Engineer: The target is a nucleotidyltransferase from the Terrabacteria group: MEEKQLRQILRALREELNTALGEECVENIILYGSRARGDARDDSDIDVLIVLRNNFKYGAMLKKTSRVVAKLSLENDVVISRAFATRQQYEQSKIPFLMNVRREGIAV

The starting binder is a nanobody: EVQLVESGGGLVQAGESLRLSCAASGSTSGINIMGWYRQPPGKQREGVAAITESGETVYAESVKGRFAISKANAKNTVYLQMNSLRPEDTAVYYCKVYKGRVGYWGQGTQVTVSS

This is the structural model for those sequences.
């Protein structure tokens, strides 16, 4: 996958999430995993952390974003994998997953 | 962990139908998207269809009107009904499920459509 195509997919994801969740809901989108490290294969997942401004219920957020994720994944022949955190969780949590995302992630 | 087993692939003639099944087992609570991808010979893997937990469906343009995705929640099974098959539908078909932030893939089932 070309880096230009990846940026286009991530831009579309931000736009559609803003529409689905509201403009003031998404604080940031962080690319992580192999595509952020630069060691991805063409068929690697696109791993994103969606950083939210407000508290949320994880199951509800999975529901609210499932159509956007399914649509963009199919339209672009990719697999988008998503996770959620508040801004405070992203910045301060000591959970290993979020520590790794802070270390290797790239803000979109 | 989730294990996925695809079935229903095979050799058919153009215009015929096939129905693929993908049964999920193991820790299946929390699956929120189930779907199908395919890899044609010598080409990159491409998306085919997906269904959300609430039953919303999404299709690749090339299969709209010919393929139908459905699920049986009691069996943790997703189906792909493939009608009016064409030689270009020839591919290995892979089941994909999302559980939270983790995706699981099946091993694939071969579909071959001869003219």
């Amino acid at each position: 996958m070309e880096e230009k195509q990846l940026r286009q997919i991530l831009r579309a994801l931000r736009e559609e999430l803003n529409t689905a969740l509201g403009e003031e809901c998404v604080e940031n989108i962080i690319l992580y995993g192999s595509r952020a490290r630069g060691d991805a294969r063409d068929d690697s997942d696109i791993d994103v952390l969606i950083v939210l401004r407000n508290n949320f219920k994880y199951g509800a957020m999975l529901k609210k974003t499932s159509r956007v994720v399914a649509k963009l994944s199919l339209e672009n022949d990719v697999v988008i994998s998503r996770a959620f955190a508040t801004r405070q969780q992203y910045e301060q949590s000591k959970i290993p997953f979020l520590m790794n995302v802070r270390r290797e992630g790239i803000a979109v | 962990e989730v294990q996925l087993v695809e079935s229903g692939g095979g050799l058919v003639q153009a215009g015929e139908s096939l129905r693929l099944s993908c049964a999920a087992s193991g820790s299946t609570s929390g699956i929120n998207i189930m779907g199908w991808y395919r890899q044609p010979p010598g080409k990159q893997r491409e998306g085919v269809a997906a269904i959300t937990e609430s039953g919303e469906t999404v299709y690749a343009e090339s299969v709209k009107g010919r393929f139908a995705i459905s699920k049986a929640n009691a069996k943790n099974t997703v189906y792909l009904q493939m009608n009016s098959l064409r030689p270009e539908d020839t591919a290995v078909y892979y089941c994909k499920v999302y559980k939270g932030r983790v995706g699981y893939w099946g091993q694939g089932t071969q579909v071959t459509v001869s003219s």

How does it sit?

Analyst: Every structure and outcome here is predicted rather than measured. Numbering is sequential along each chain, not an antibody scheme.

The nanobody covers a target helix and the following strand. Its Ile33, in CDR1, rests on the helix at Ser66, Val69 and Ala70, while its CDR2 residues Ala50 and Val58 meet target Leu74. Framework Tyr37 and Trp105 join CDR3 Lys96 and Tyr98 around the strand's Val79.

Engineer: Would K96R/V102I be worth keeping?

Analyst: Yes, predicted binding improves, making this the running best. Binder Arg96 retains lysine's salt bridge to target Asp45 and its packing against Val79. Binder position 102, also in CDR3, has no steady contact either way. The contacts don't explain the gain, and neither substitution can be credited alone.

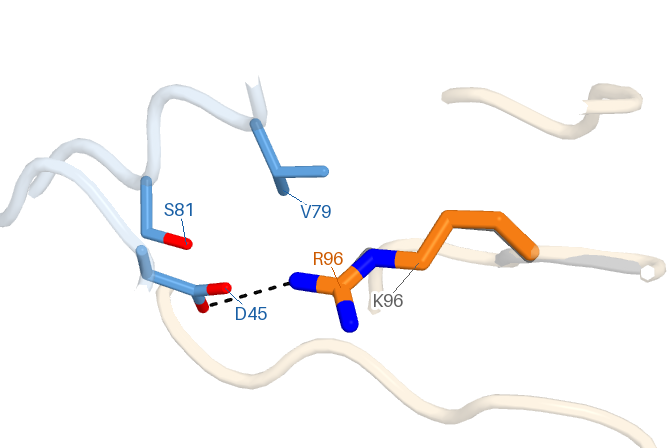
K96R beside target Asp45, Val79 and Ser81, with the old side chain gray, the new one orange and target residues blue. Throughout, dashed lines are the polar contacts of just the one model drawn; a bond that most other predictions lack is treated as absent in the text.

Engineer: Does R96Y damage binding?

Analyst: It doesn't; modelled binding improves, and this becomes the running best. Tyrosine gives up the salt bridge but stays against target Val79, while binder Tyr98 gains contact with target Val69. An aromatic ring may suit this hydrophobic patch better than a charge.

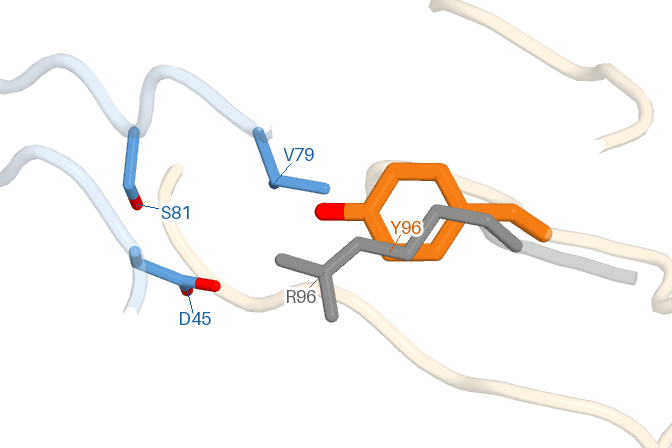
R96Y beside target Asp45, Val79 and Ser81.

Engineer: Is T57V/R101Y a stronger or weaker candidate?

Analyst: Weaker, the prediction suggests, so it is dropped. In CDR2, position 57 loses its backbone hydrogen bond to target Arg67. In CDR3, position 101 trades a backbone hydrogen bond to target Ser81 and packing against Phe97 for contact with Ala83. Binder Tyr98 also loses a hydrogen bond to target Ser73. Either substitution could be responsible.

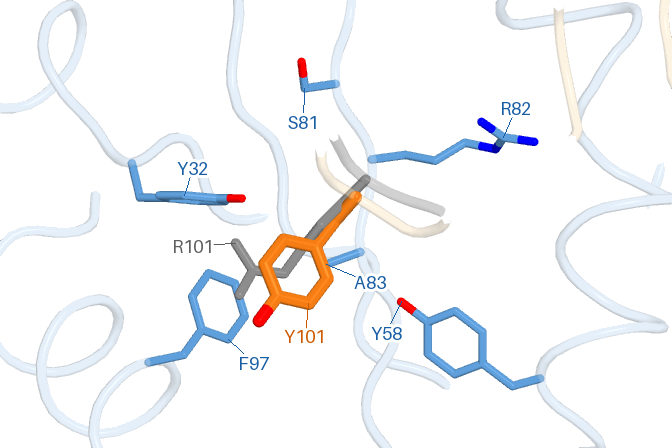
R101Y with target residues including Ser81, Ala83 and Phe97.

Engineer: Characterise the effect of I33Y.

Analyst: Very unfavourable: predicted binding suffers badly, so Ile33 stays. Isoleucine fits against target Ser66, Val69 and Ala70, whereas tyrosine only grazes the surface. Binder Tyr98 also exchanges its contacts with target Val69, Ser73 and the Ile80 backbone for Ser81 and Arg82, suggesting that the bulky ring displaces its neighbour.

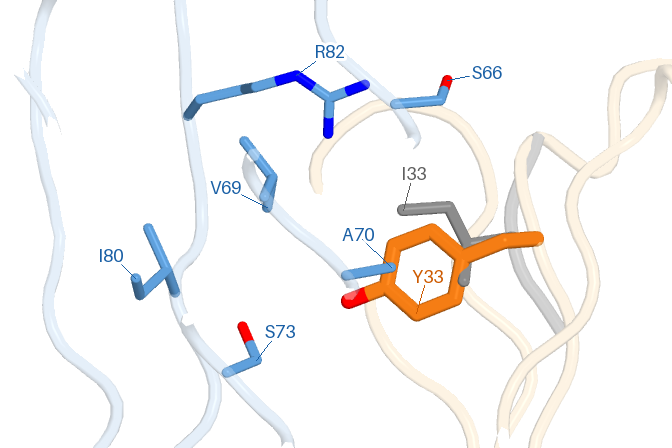
I33Y with target residues including Ser66, Val69 and Ala70.

Engineer: Briefly, how does Y96F change binding?

Analyst: It leaves computed binding about as is, and Tyr96 stays. Phenylalanine also lies against target Val79, so the hydroxyl appears dispensable. Binder Thr57 loses its backbone bond to target Arg67 without evident cost.

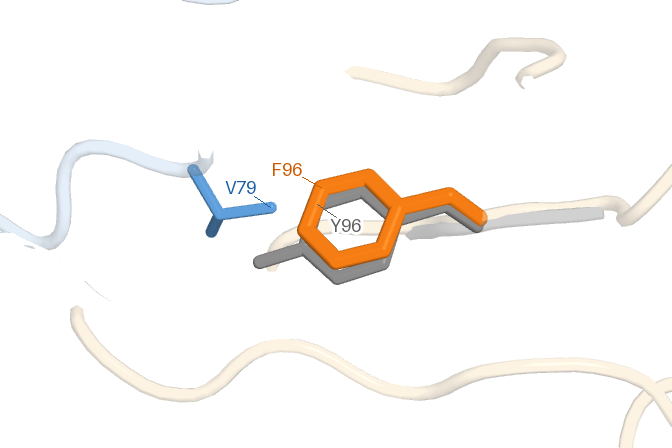
Y96F beside target Val79.

Engineer: Would you expect Y98W to loosen the hold?

Analyst: No, it tightens the predicted hold greatly and becomes the running best. Tryptophan keeps contact with target Val69 and Val79 and the hydrogen bond to Ile80's backbone, while giving up the Ser73 bond and Ile80 packing. Binder Tyr37 gains packing against target Val78, and binder Arg101 swaps its bond to target Ser81 for contact with Ala83. The larger ring plausibly fills the space between helix and strand better.

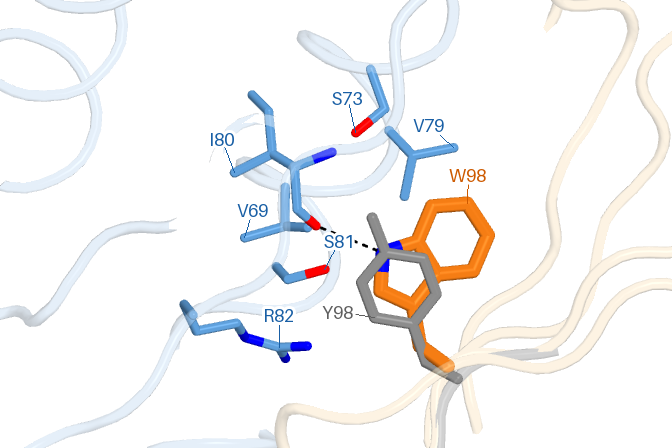
Y98W with target residues including Val69, Val79 and Ile80.

Engineer: Is N32D/R101K worth adopting?

Analyst: Not especially; predicted binding barely changes, so the running best stands. In CDR1, aspartate turns asparagine's hydrogen bond with target Arg82 into a salt bridge. Binder Lys101 touches target Ala83 and Phe97 as arginine does, perhaps because both have long aliphatic stems.

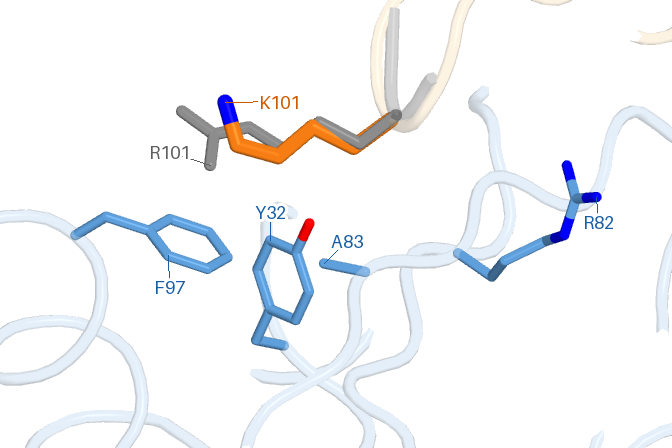
R101K beside target Tyr32, Arg82, Ala83 and Phe97.

Engineer: Assess whether T57W damages binding.

Analyst: It doesn't; modelled binding is stable, though Thr57 is retained. The backbone bond to target Arg67 gives way to a glancing contact, and the large ring finds nothing on the target to settle against.

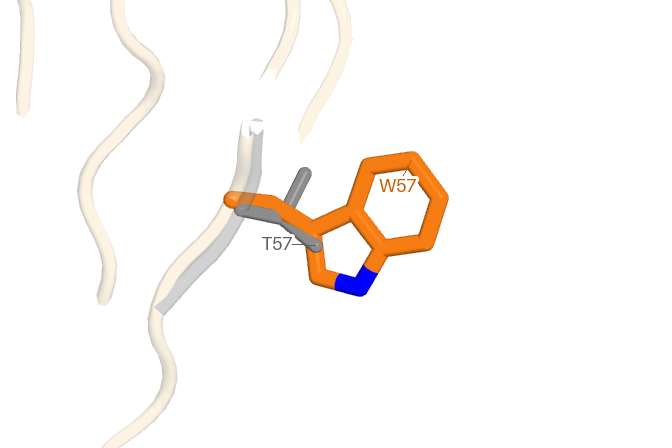
T57W, with no target residue near enough to draw.

Engineer: Would I33Y/G100Q be stronger or weaker?

Analyst: Much weaker, by prediction, and it is set aside. Of isoleucine's helix contacts, binder Tyr33 keeps only target Ala70. Binder Trp98 loses target Val69, and binder Asn32 loses target Arg82. In CDR3, Gln100 merely brushes target Leu62 and Arg82, like glycine. Given its effect alone, I33Y is the likelier cause.

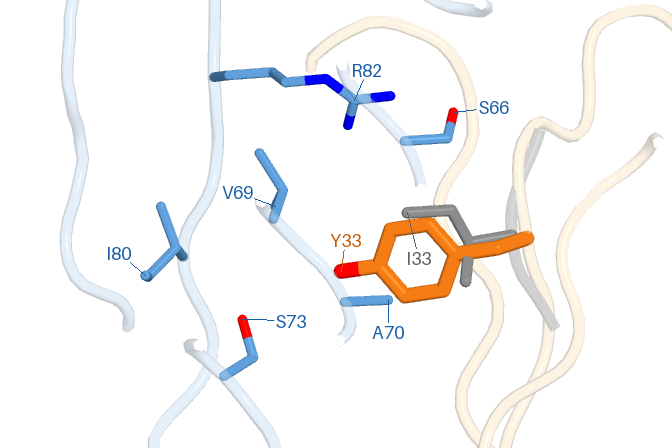
I33Y with target residues including Val69, Ala70 and Arg82.

Engineer: How would you characterise V58D?

Analyst: Strongly unfavourable: expected binding falls sharply, so valine stays. It lies against target Lys71 and Leu74, and burying a carboxylate there would probably be costly. The variant has no reliable modelled placement, so its contacts are unknown.

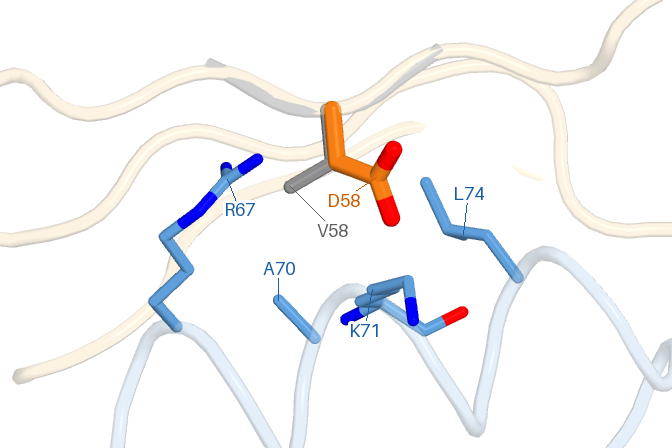
V58D laid onto the earlier design's pose, beside target Arg67, Ala70, Lys71 and Leu74.

Engineer: Explain briefly what A50W/E56Y does.

Analyst: It severely erodes predicted binding and is discarded. In the running best, these CDR2 residues meet the target helix, Ala50 at Leu74 and Glu56 at Arg67. The variant cannot be placed with confidence. Tryptophan may overcrowd alanine's small space, but the two effects cannot be separated.

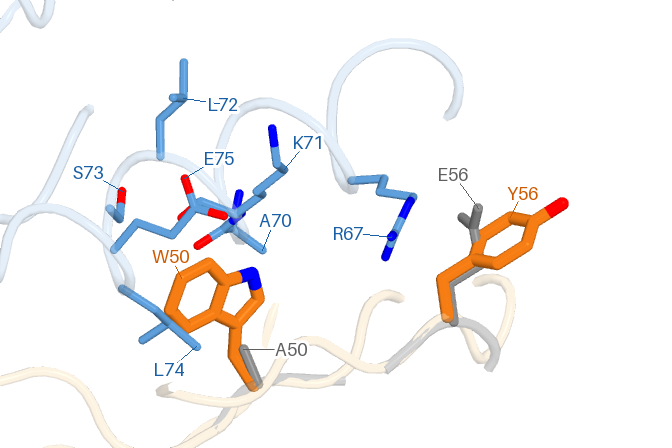
A50W/E56Y laid onto the earlier design's pose, with target residues including Arg67 and Leu74.

Engineer: Would N32Q/Y96W loosen the hold?

Analyst: Yes, the computed hold loosens greatly, and neither is kept. Binder position 32 exchanges its hydrogen bond to target Arg82 for contact with Leu62. Binder Trp96 loses target Val79, and binder Trp98 loses target Val69. Tryptophan may be too large at 96, although N32Q could contribute too.

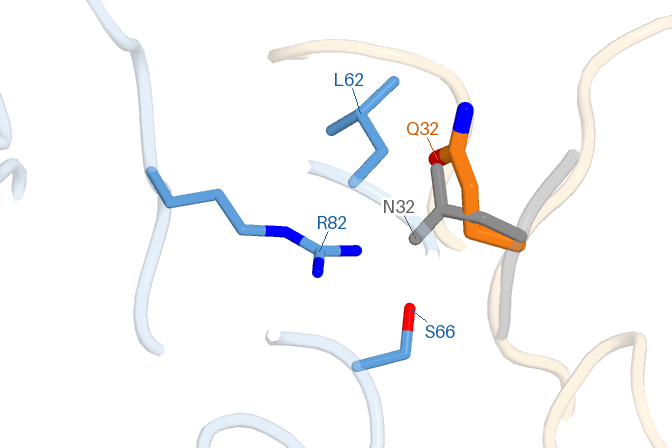
N32Q beside target Leu62, Ser66 and Arg82.

Engineer: If T57D were adopted, would it be worth keeping?

Analyst: Not especially; predicted binding hardly moves, and threonine remains. Like tryptophan, aspartate loses the backbone bond and only skims target Arg67, again suggesting that this bond matters little.

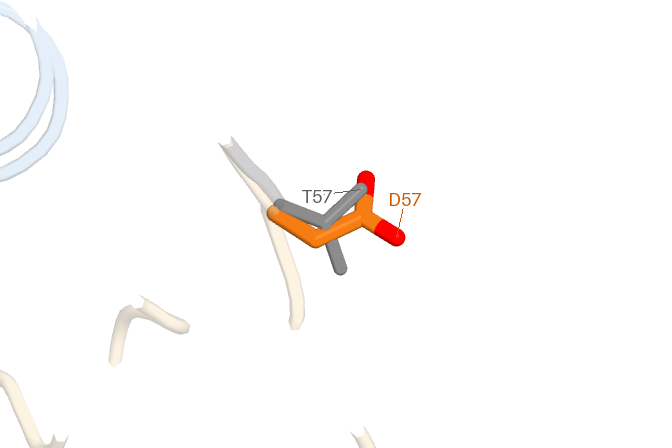
T57D, with no target residue close enough to show.

Engineer: Does G100D harm binding?

Analyst: It doesn't; modelled binding holds steady, and the running best is unchanged. Where glycine just brushes target Leu62 and Arg82, aspartate hydrogen-bonds to target Tyr58. That bond may only repay the cost of shedding water.

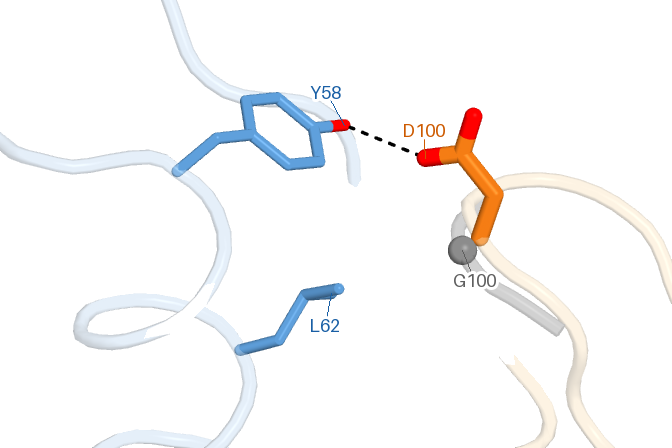
G100D beside target Tyr58 and Leu62.

Engineer: Is I33S/V58F a stronger or weaker candidate?

Analyst: Far weaker in the prediction, so it is not carried forward. Binder Ser33 scarcely reaches the helix that isoleucine covers. Binder Phe58 keeps target Lys71 but trades Leu74 for Arg67. Binder Tyr37 also loses target Leu74, and binder Trp98 loses target Val79. Too little bulk at one site, too much at the other, or both may unsettle the packing.

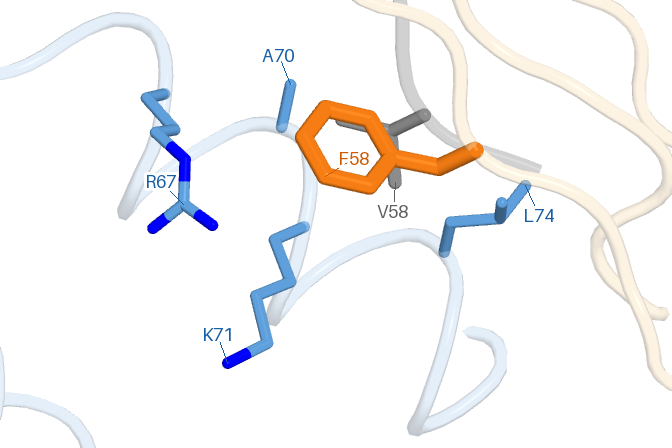
V58F beside target Arg67, Ala70, Lys71 and Leu74.

Engineer: Characterise the effect of E53Y.

Analyst: Neutral: predicted binding is essentially unaltered, so Glu53 stays. This CDR2 glutamate hardly reaches target Lys63, and tyrosine finds no steady partner. Binder Asn32 gains a hydrogen bond to target Ser66 without clear benefit.

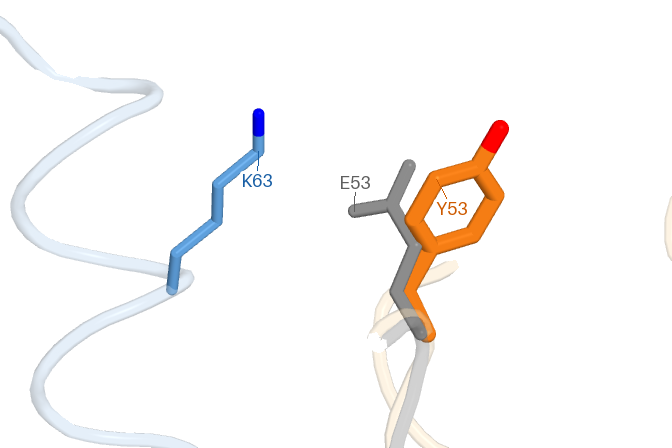
E53Y beside target Lys63.

Engineer: Which design is best overall?

Analyst: The one carrying K96Y/Y98W/V102I, which has a confidently modelled interface and is predicted to bind far better than the start: EVQLVESGGGLVQAGESLRLSCAASGSTSGINIMGWYRQPPGKQREGVAAITESGETVYAESVKGRFAISKANAKNTVYLQMNSLRPEDTAVYYCYVWKGRIGYWGQGTQVTVSS

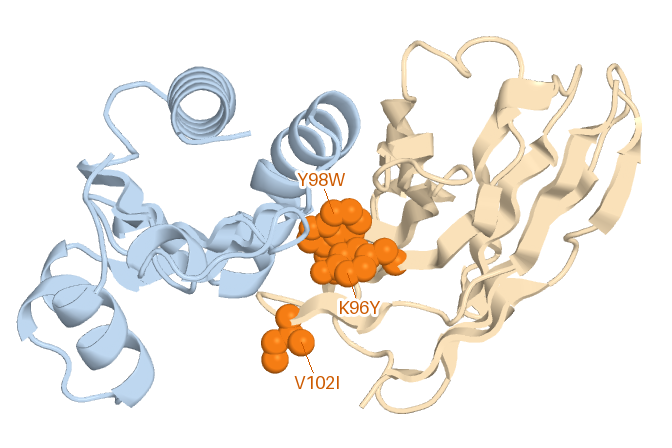
The final complex, with the target pale blue, the binder pale orange and the side chains of K96Y/Y98W/V102I as orange spheres.

Engineer: What does this target want from a binder?

Analyst: The predictions favour closely fitted hydrophobic cover over target Val69, Leu74 and Val79. On the binder, that means tryptophan at 98, tyrosine or phenylalanine at 96, and retaining Ile33, Ala50 and Val58 against the helix, supported by framework Tyr37 and Trp105.

They disfavour tyrosine at binder position 33 and aspartate at 58. Ser33, Phe58, Trp50 and Trp96 also look risky, though each appears only alongside another substitution. Binder positions 53, 57 and 100 tolerate some change, but extra polar contacts around the rim bring no clear predicted gain.